A nanobody against a YceI-like lipid-binding protein

The binder covers a patch of side-by-side β-strands on its target, a lipid/polyisoprenoid-binding YceI-like domain-containing protein from Pseudomonadota. The surface is largely polar, with serines and charged side chains lying close together. Every structure here, and every gain, loss or tie in binding, is a computed estimate rather than a measurement.

Target sequence: MSHVQRPGLSRRLLPLLLIPLGLQAGMARAETQHLTLDGHNARSSLHAKSLLGDVDGSFGQVSGSLDYDLSAQTCKVDMSMQVESLQVGRPIMRKLMMSSALLDAGKYPTMHFTGHCVPLVRNGKVITQLVGDLTMRDQTHPVTFITEMIFHHNTLVKLRSSTTFDQRRWGVSTMLHTVHPMVSSTAEITLDADAPATSATRTAKT

Starting nanobody: DVQLQASGGGSVQAGGSLRLSCVASQNVSSIFAAGWYRQVPGSQRERVALITRHHIHYAGSVEGRFTISRDNAKNSIYLQMNNLKPEDSAVYYCRAEYDSAYWGQGTQVTVSS

Computed backbone of the complex, before any changes:
Amino acid sequence: MSHVQRPGLSRRLLPLLLIPLGLQAGMARAETQHLTLDGHNARSSLHAKSLLGDVDGSFGQVSGSLDYDLSAQTCKVDMSMQVESLQVGRPIMRKLMMSSALLDAGKYPTMHFTGHCVPLVRNGKVITQLVGDLTMRDQTHPVTFITEMIFHHNTLVKLRSSTTFDQRRWGVSTMLHTVHPMVSSTAEITLDADAPATSATRTAKT
Amino acid sequence: DVQLQASGGGSVQAGGSLRLSCVASQNVSSIFAAGWYRQVPGSQRERVALITRHHIHYAGSVEGRFTISRDNAKNSIYLQMNNLKPEDSAVYYCRAEYDSAYWGQGTQVTVSS
């Protein structure tokens, strides 16, 4: 096997040694990448239907971790949202959502998800399921998201996970059928193409 | 690979306290998640407490009575159980998730009324 020598090792020898040398740099396997989640790189949003109009909301305060390995198609997710950071365009609807009939934010200040990726083959394509547990109010139940990987120039730049769940399982009232029980949830995680997610060199250095 | 040694179980009267310990053979500072689970015969294991890099969560039935913690210097995960009730009687298992998940052996907790 031929080895590739670094060009800067000896200036006098570089033109005469165009011999490929075995370097370990190009043979490194992909490793687990670590990304700390916050409001800059992660979004969690929900959509619910109601007789009073649709509710579209996003959480302004998000925290957690993503560990992922693209070659193994594995991931682990730990993500928390501050319930009172939920942004909804209508102030009366936001107040209602914070109430004890719905999210009961005064008693249950956080929503939390922890889970892992499971690759699945469908129609000859690999799709990723994010399988885990969602805690909302005082209940924890399993939830599975379908995860879309979004690439730009062969670099992964975004993960988008989506699902629909029955919020009644967490004790959320439908208020005499005013609010549809099924909620659509989307989480988007933006990966920095310039640096790994575990790098402390971004503005949120530790 | 990773060995988890659980201890601290025993018998106690209702209202009493116990502290469970789980000593890991690898640094607990690098874990993704760790937790305590419990199981009574004939039932599935239930998650009692979870600690991750950023969050701590408890089952509703133990909220305010149990506290999970991590001691990186001792490579240990703890479960402080206060105000114990007979329904807390179970075999308790620790779990640590690095790249893969590992389980400790069970430790029995028995709470008499």
């Amino acid at each position: 096997m031929s080895h590739v020598q670094r060009p800067g090792l000896s200036r006098r020898l570089l033109p005469l040694l165009l011999i490929p040398l075995g370097l370990q740099a190009g043979m490194a396997r992909a490793e687990t990448q670590h990304l700390t989640l916050d409001g800059h790189n992660a979004r969690s949003s929900l959509h619910a239907k109601s007789l009073l109009g649709d509710v579209d909301g996003s959480f302004g305060q998000v925290s957690g971790s993503l560990d992922y390995d693209l070659s193994a198609q594995t991931c682990k997710v730990d993500m928390s949202m501050q319930v009172e950071s939920l942004q909804v365009g209508r102030p009366i609807m936001r107040k209602l959502m914070m109430s004890s009939a719905l999210l009961d934010a005064g008693k249950y200040p956080t929503m939390h998800f922890t889970g892992h990726c499971v690759p699945l083959v469908r129609n000859g394509k690999v799709i990723t399921q994010l399988v885990g547990d969602l805690t909302m109010r005082d209940q924890t139940h399993p939830v599975t998201f379908i995860t879309e990987m979004i690439f730009h120039h062969n670099t992964l730049v975004k993960l988008r996970s989506s699902t629909t769940f029955d919020q009644r399982r967490w004790g959320v009232s439908t208020m005499l059928h005013t609010v549809h029980p099924m909620v659509s949830s989307t989480a988007e995680i933006t990966l920095d193409a310039d640096a790994p997610a575990t790098s402390a060199t971004r503005t949120a250095k530790t | 690979d990773v060995q988890l040694q659980a201890s601290g179980g025993g018998s106690v009267q209702a209202g009493g306290s116990l502290r469970l310990s789980c000593v890991a053979s690898q640094n607990v500072s690098s874990i993704f998640a760790a937790g305590w689970y419990r199981q009574v015969p004939g039932s599935q294991r239930e998650r009692v407490a979870l600690i991750t890099r950023h969050h701590i969560h408890y089952a509703g039935s133990v909220e305010g009575r149990f506290t999970i913690s991590r001691d990186n210097a001792k490579n240990s995960i703890y479960l402080q159980m206060n105000n114990l009730k007979p329904e807390d009687s179970a075999v308790y298992y620790c779990r640590a998730e690095y790249d893969s998940a590992y389980w400790g052996q069970g430790t029995q907790v028995t709470v008499s009324s």

Residues are numbered sequentially along each chain, not by an antibody scheme, and all swaps are in the binder. At the start, Phe32 in CDR1 lies across target Ser65, Asp67, Lys76, Val77 and Asp78. CDR2 supplies hydrogen bonds to target Ser63, Gly64, Ser65 and Asp78, and a salt bridge from Arg53 to target Asp67. Each variant is compared with the working design, the best one so far.

Where T52S, Y98D, D99N and S100E are made together, predicted affinity climbs sharply. In CDR2, Ser52 keeps threonine's hydrogen bond to target Asp78 but not its packing. In CDR3, Asp98 forms a salt bridge with target Lys76, which tyrosine only grazed. Asn99 settles against target Thr74, and Glu100 brushes target His116. Binder Glu97 moves from Lys76 to target Gly115 and His116, while binder Arg47 and Leu50 reach target His112. The new charge pair plausibly helps, but no swap can be credited alone. All four enter the working design.

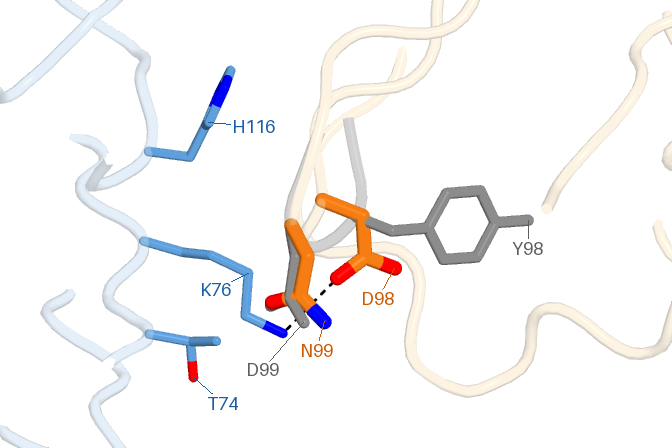
Y98D and D99N near target Thr74, Lys76 and His116, with the old binder laid onto the new pose, old side chains gray, new ones orange and target residues blue. Dashes in these pictures mark polar contacts in a single prediction; only those that persist from model to model count as bonds in the text.

For the E97L variant, the interface is predicted to bind worse. Glu97 hydrogen-bonds to both the backbone and side chain of target His116. Leucine packs against target Thr114, Gly115 and His116 but cannot make those bonds, and packing seems a poor substitute. Glutamate stays.

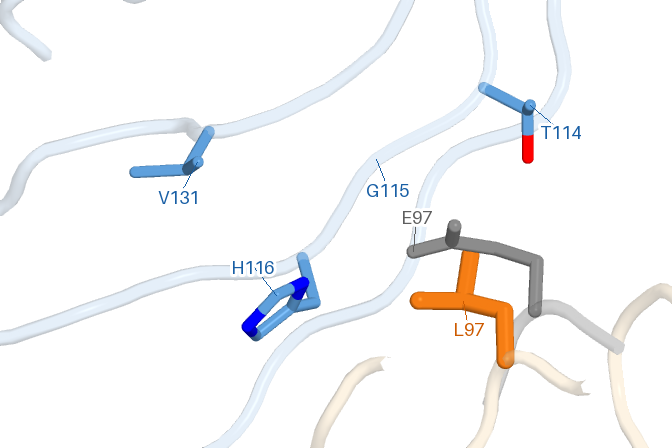
E97L beside target Thr114, Gly115 and His116.

F32H with R95A: modelled binding deteriorates badly, and no reliable bound arrangement emerges. Histidine puts a smaller, more polar ring on Phe32's broad footprint, while alanine removes the salt bridge from CDR3 Arg95 to target Asp133. Either could be responsible, and neither is kept.

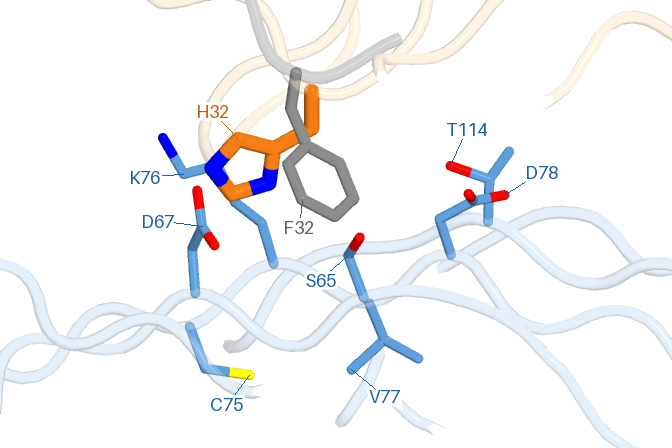
F32H laid onto the earlier pose, near target Ser65, Asp67 and Lys76 to Asp78.

Where E97S is made, computed affinity falls steeply, and the binder's placement becomes uncertain. Serine is polar but probably too short to reach target His116 as glutamate does, and it lacks leucine's bulk for packing. The swap is dropped.

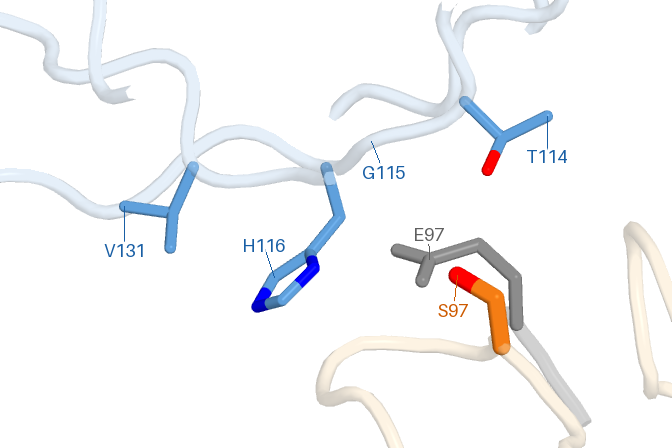
E97S beside target Thr114, Gly115 and His116.

For the F32N and R95K variant, the interface is expected to bind far worse, with no trustworthy pose. Asparagine gives up the aromatic surface lying over the target strands. Lysine keeps the positive charge that faced target Asp133 but lacks arginine's forked, hydrogen-bonding tip. Keeping that charge is not enough in this pairing, and both swaps are discarded.

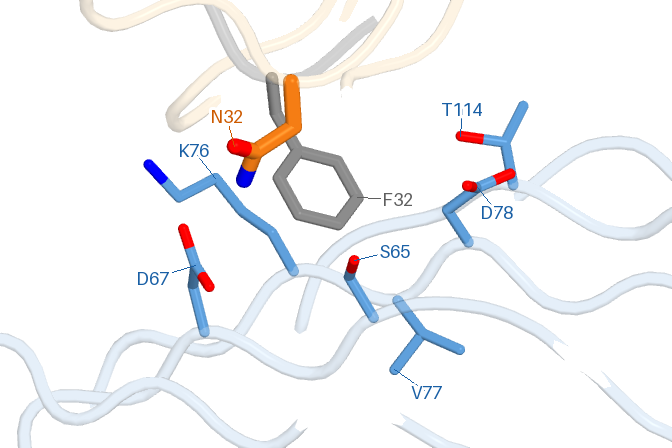
F32N laid onto the earlier pose, near target Ser65, Asp67 and Lys76 to Asp78.

F32R, R53N, R95G and D98P: predicted binding drops far below the working design, and the model cannot settle on a complex. The swaps replace the phenyl ring and remove the charges paired with target Asp67, Asp133 and Lys76. Glycine and proline may also reshape CDR3. The causes cannot be separated, and none of the swaps is retained.

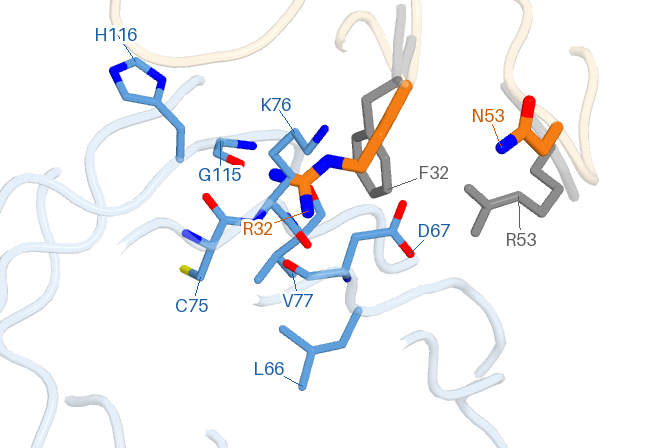
F32R and R53N laid onto the earlier pose, near target Asp67, Lys76 and Val77.

Where R53N and E97Y are made, modelled affinity slips a long way. Arg53 pairs with target Asp67 and hydrogen-bonds to target Ser65, whereas the shorter, neutral asparagine holds no lasting contact. Tyr97 leaves target His116 to pack on Thr114 and hydrogen-bond to Asp133. The new contacts apparently do not repay the lost ones, so the working design stands.

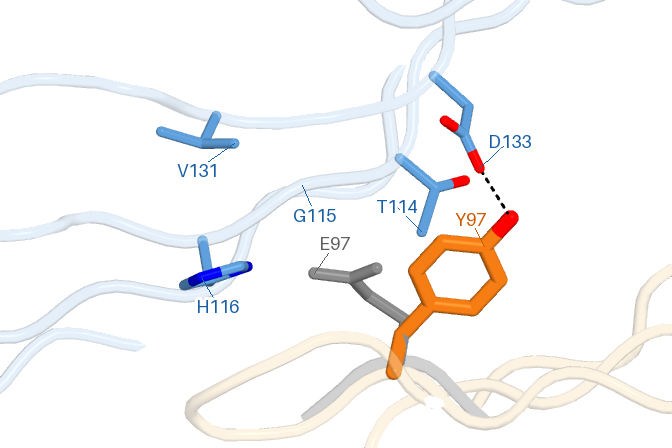
E97Y among target Thr114, His116 and Asp133.

For the H54S variant, the interface is predicted to bind better. Like histidine, serine at this CDR2 position packs against target Gly64 and hydrogen-bonds to target Ser65, and it adds a hydrogen bond to the Gly64 backbone. A small side chain probably lets the loop sit more snugly against the strand. Ser54 is carried forward.

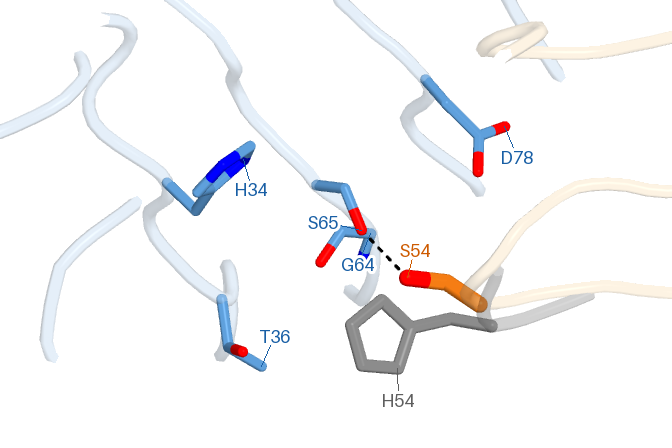
H54S beside target Gly64 and Ser65.

E100Y: computed binding worsens greatly, leaving no dependable pose. Glu100 only skims target His116, so its contacts do not explain the size of the loss. The charge may matter, or the ring may disturb CDR3. Glu100 remains.

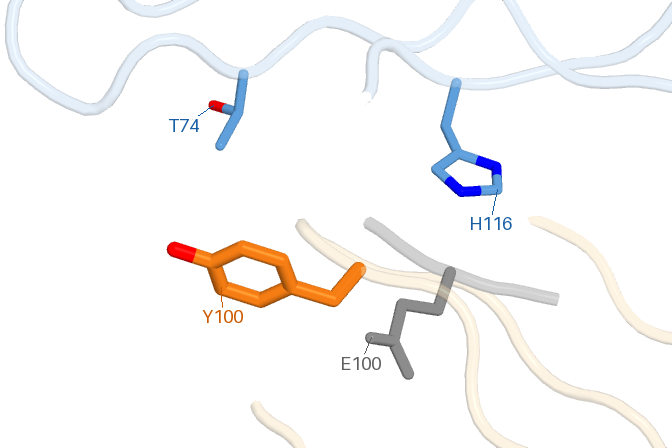
E100Y near target Thr74 and His116.

Where F32I, D98N, N99G and E100D are made, expected affinity plunges, and the docking is uncertain. Isoleucine is hydrophobic but lacks Phe32's flat face. Asn98 cannot form the salt bridge to target Lys76, Gly99 has no side chain to rest on target Thr74, and Asp100 shortens a peripheral acid. Any of these may contribute, and the set is rejected.

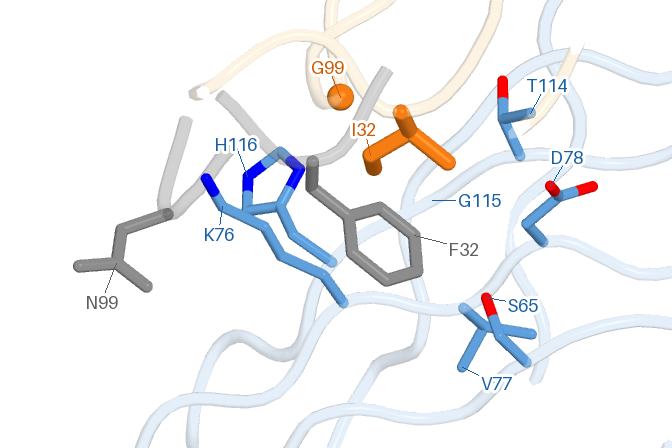
F32I and N99G near target Ser65, Lys76 to Asp78 and His116.

For the S52T and E97L variant, the interface binds far worse in the prediction. Thr52 keeps the hydrogen bond to target Asp78 and adds packing, while Leu97 again forfeits the bonds to target His116. Binder Arg53 also loses its bond to target Ser65, and binder His55 its packing on target Asp78 and Met79. The loss exceeds that from E97L alone, hinting that threonine's methyl crowds CDR2, though position 54 also differs between the two comparisons. Neither swap is adopted.

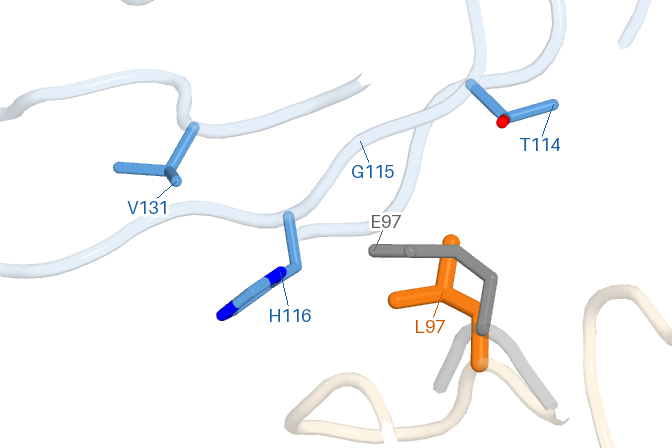
E97L beside target Thr114, Gly115 and His116.

A34V with A101V: predicted binding improves over the working design. Position 34 in CDR1 makes no persistent target contact with either side chain, and position 101 in CDR3 only grazes target His116 before and after. The contacts do not explain the gain, though the valines might steady the binder's own loops. Both are kept.

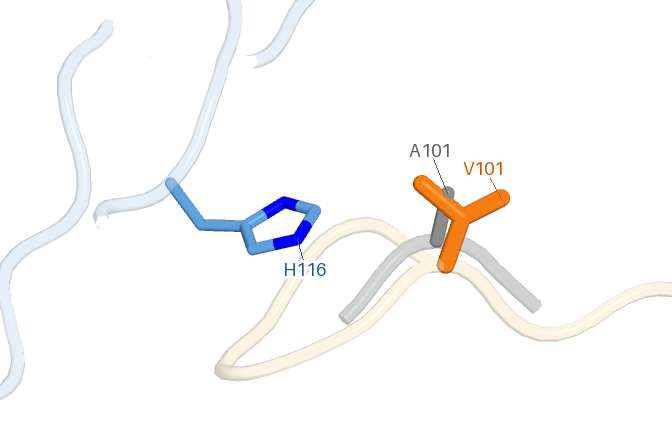
A101V near target His116.

Where A59T is made, computed affinity is essentially preserved. Alanine at this end of CDR2 scarcely reaches Asp138, in a target loop, and threonine hydrogen-bonds to it. A bond at the rim may gain little over bonding with water. Ala59 stays.

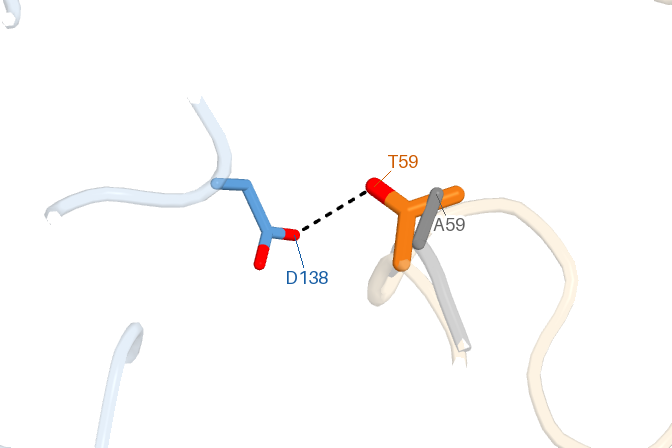
A59T beside target Asp138.

For the S52K variant, the interface is modelled to bind far worse, and no convincing complex forms. Lysine might seem a natural partner for target Asp78, but Ser52 already bonds to it at close range, and the long chain probably has no room. Serine is retained.

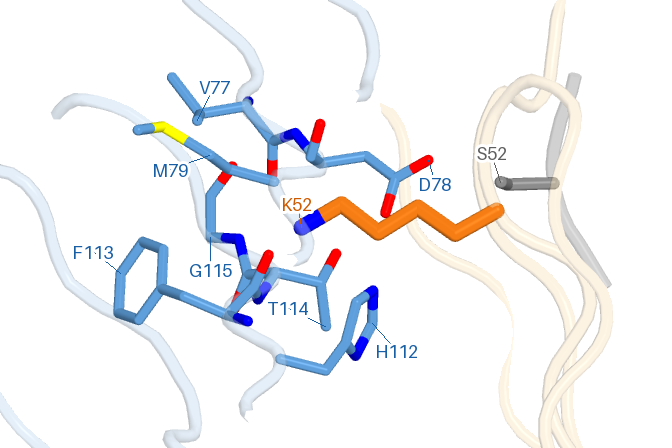
S52K laid onto the earlier pose, near target Asp78, His112 and Thr114.

F32H, S54N, H55S and E97Q: predicted binding declines heavily, with the pose unresolved. His55 hydrogen-bonds to target Ser63 and Asp78 and packs along Asp78 to Ser80, a span serine is unlikely to cover. The other swaps alter the ring at 32, enlarge residue 54 and neutralize the partner of target His116. Their shares of the loss are unknown, and none is kept.

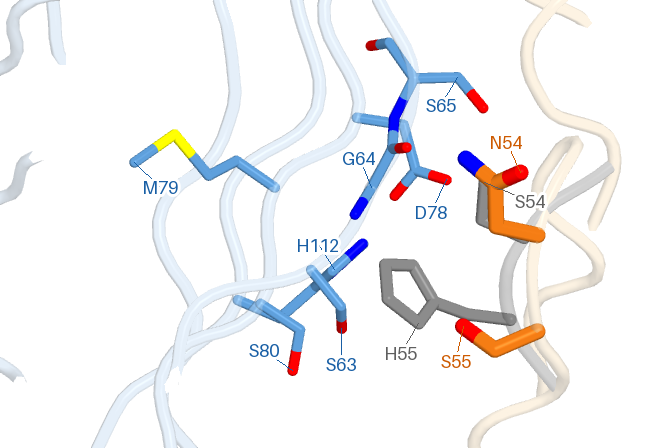
S54N and H55S laid onto the earlier pose, near target Ser63 to Ser65 and Asp78 to Ser80.

The best design overall carries A34V, T52S, H54S, Y98D, D99N, S100E and A101V. It is predicted to bind far better than the start, with a confidently modelled interface.

Final nanobody: DVQLQASGGGSVQAGGSLRLSCVASQNVSSIFAVGWYRQVPGSQRERVALISRSHIHYAGSVEGRFTISRDNAKNSIYLQMNNLKPEDSAVYYCRAEDNEVYWGQGTQVTVSS

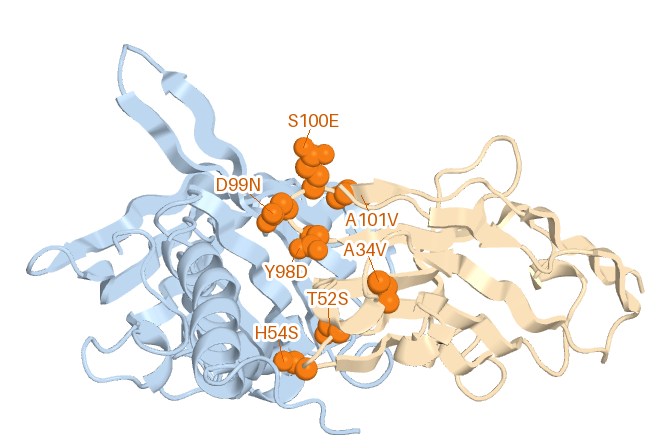
The whole final complex, with the target pale blue, the binder pale orange and side chains that differ from the start as orange spheres.

The predictions favor a binder that meets this polar sheet with well-fitted polar side chains around an aromatic anchor, Phe32. CDR2 does best with small serines at 52 and 54, facing target Asp78 and Gly64/Ser65, and with His55 spanning neighboring strands. Binder Arg53, Arg95 and Asp98 complement target Asp67, Asp133 and Lys76. Support for Phe32, His55 and those three charged residues comes from their contacts and from combined swaps only. Single swaps give firmer support to Glu97, which bonds to target His116, and to Glu100. Framework Tyr37, Gln44, Arg47 and Gly60 extend the interface to target Asp133, His141, His112 and Asp138, and the valine pair at 34 and 101 is favored for reasons that remain unclear.

The predictions argue against a long side chain at 52, a greasy or short one at 97, tyrosine at 100, and changes that strip out the anchor ring and charge pairs together. An extra hydrogen bond at the rim is not enough by itself to raise predicted affinity.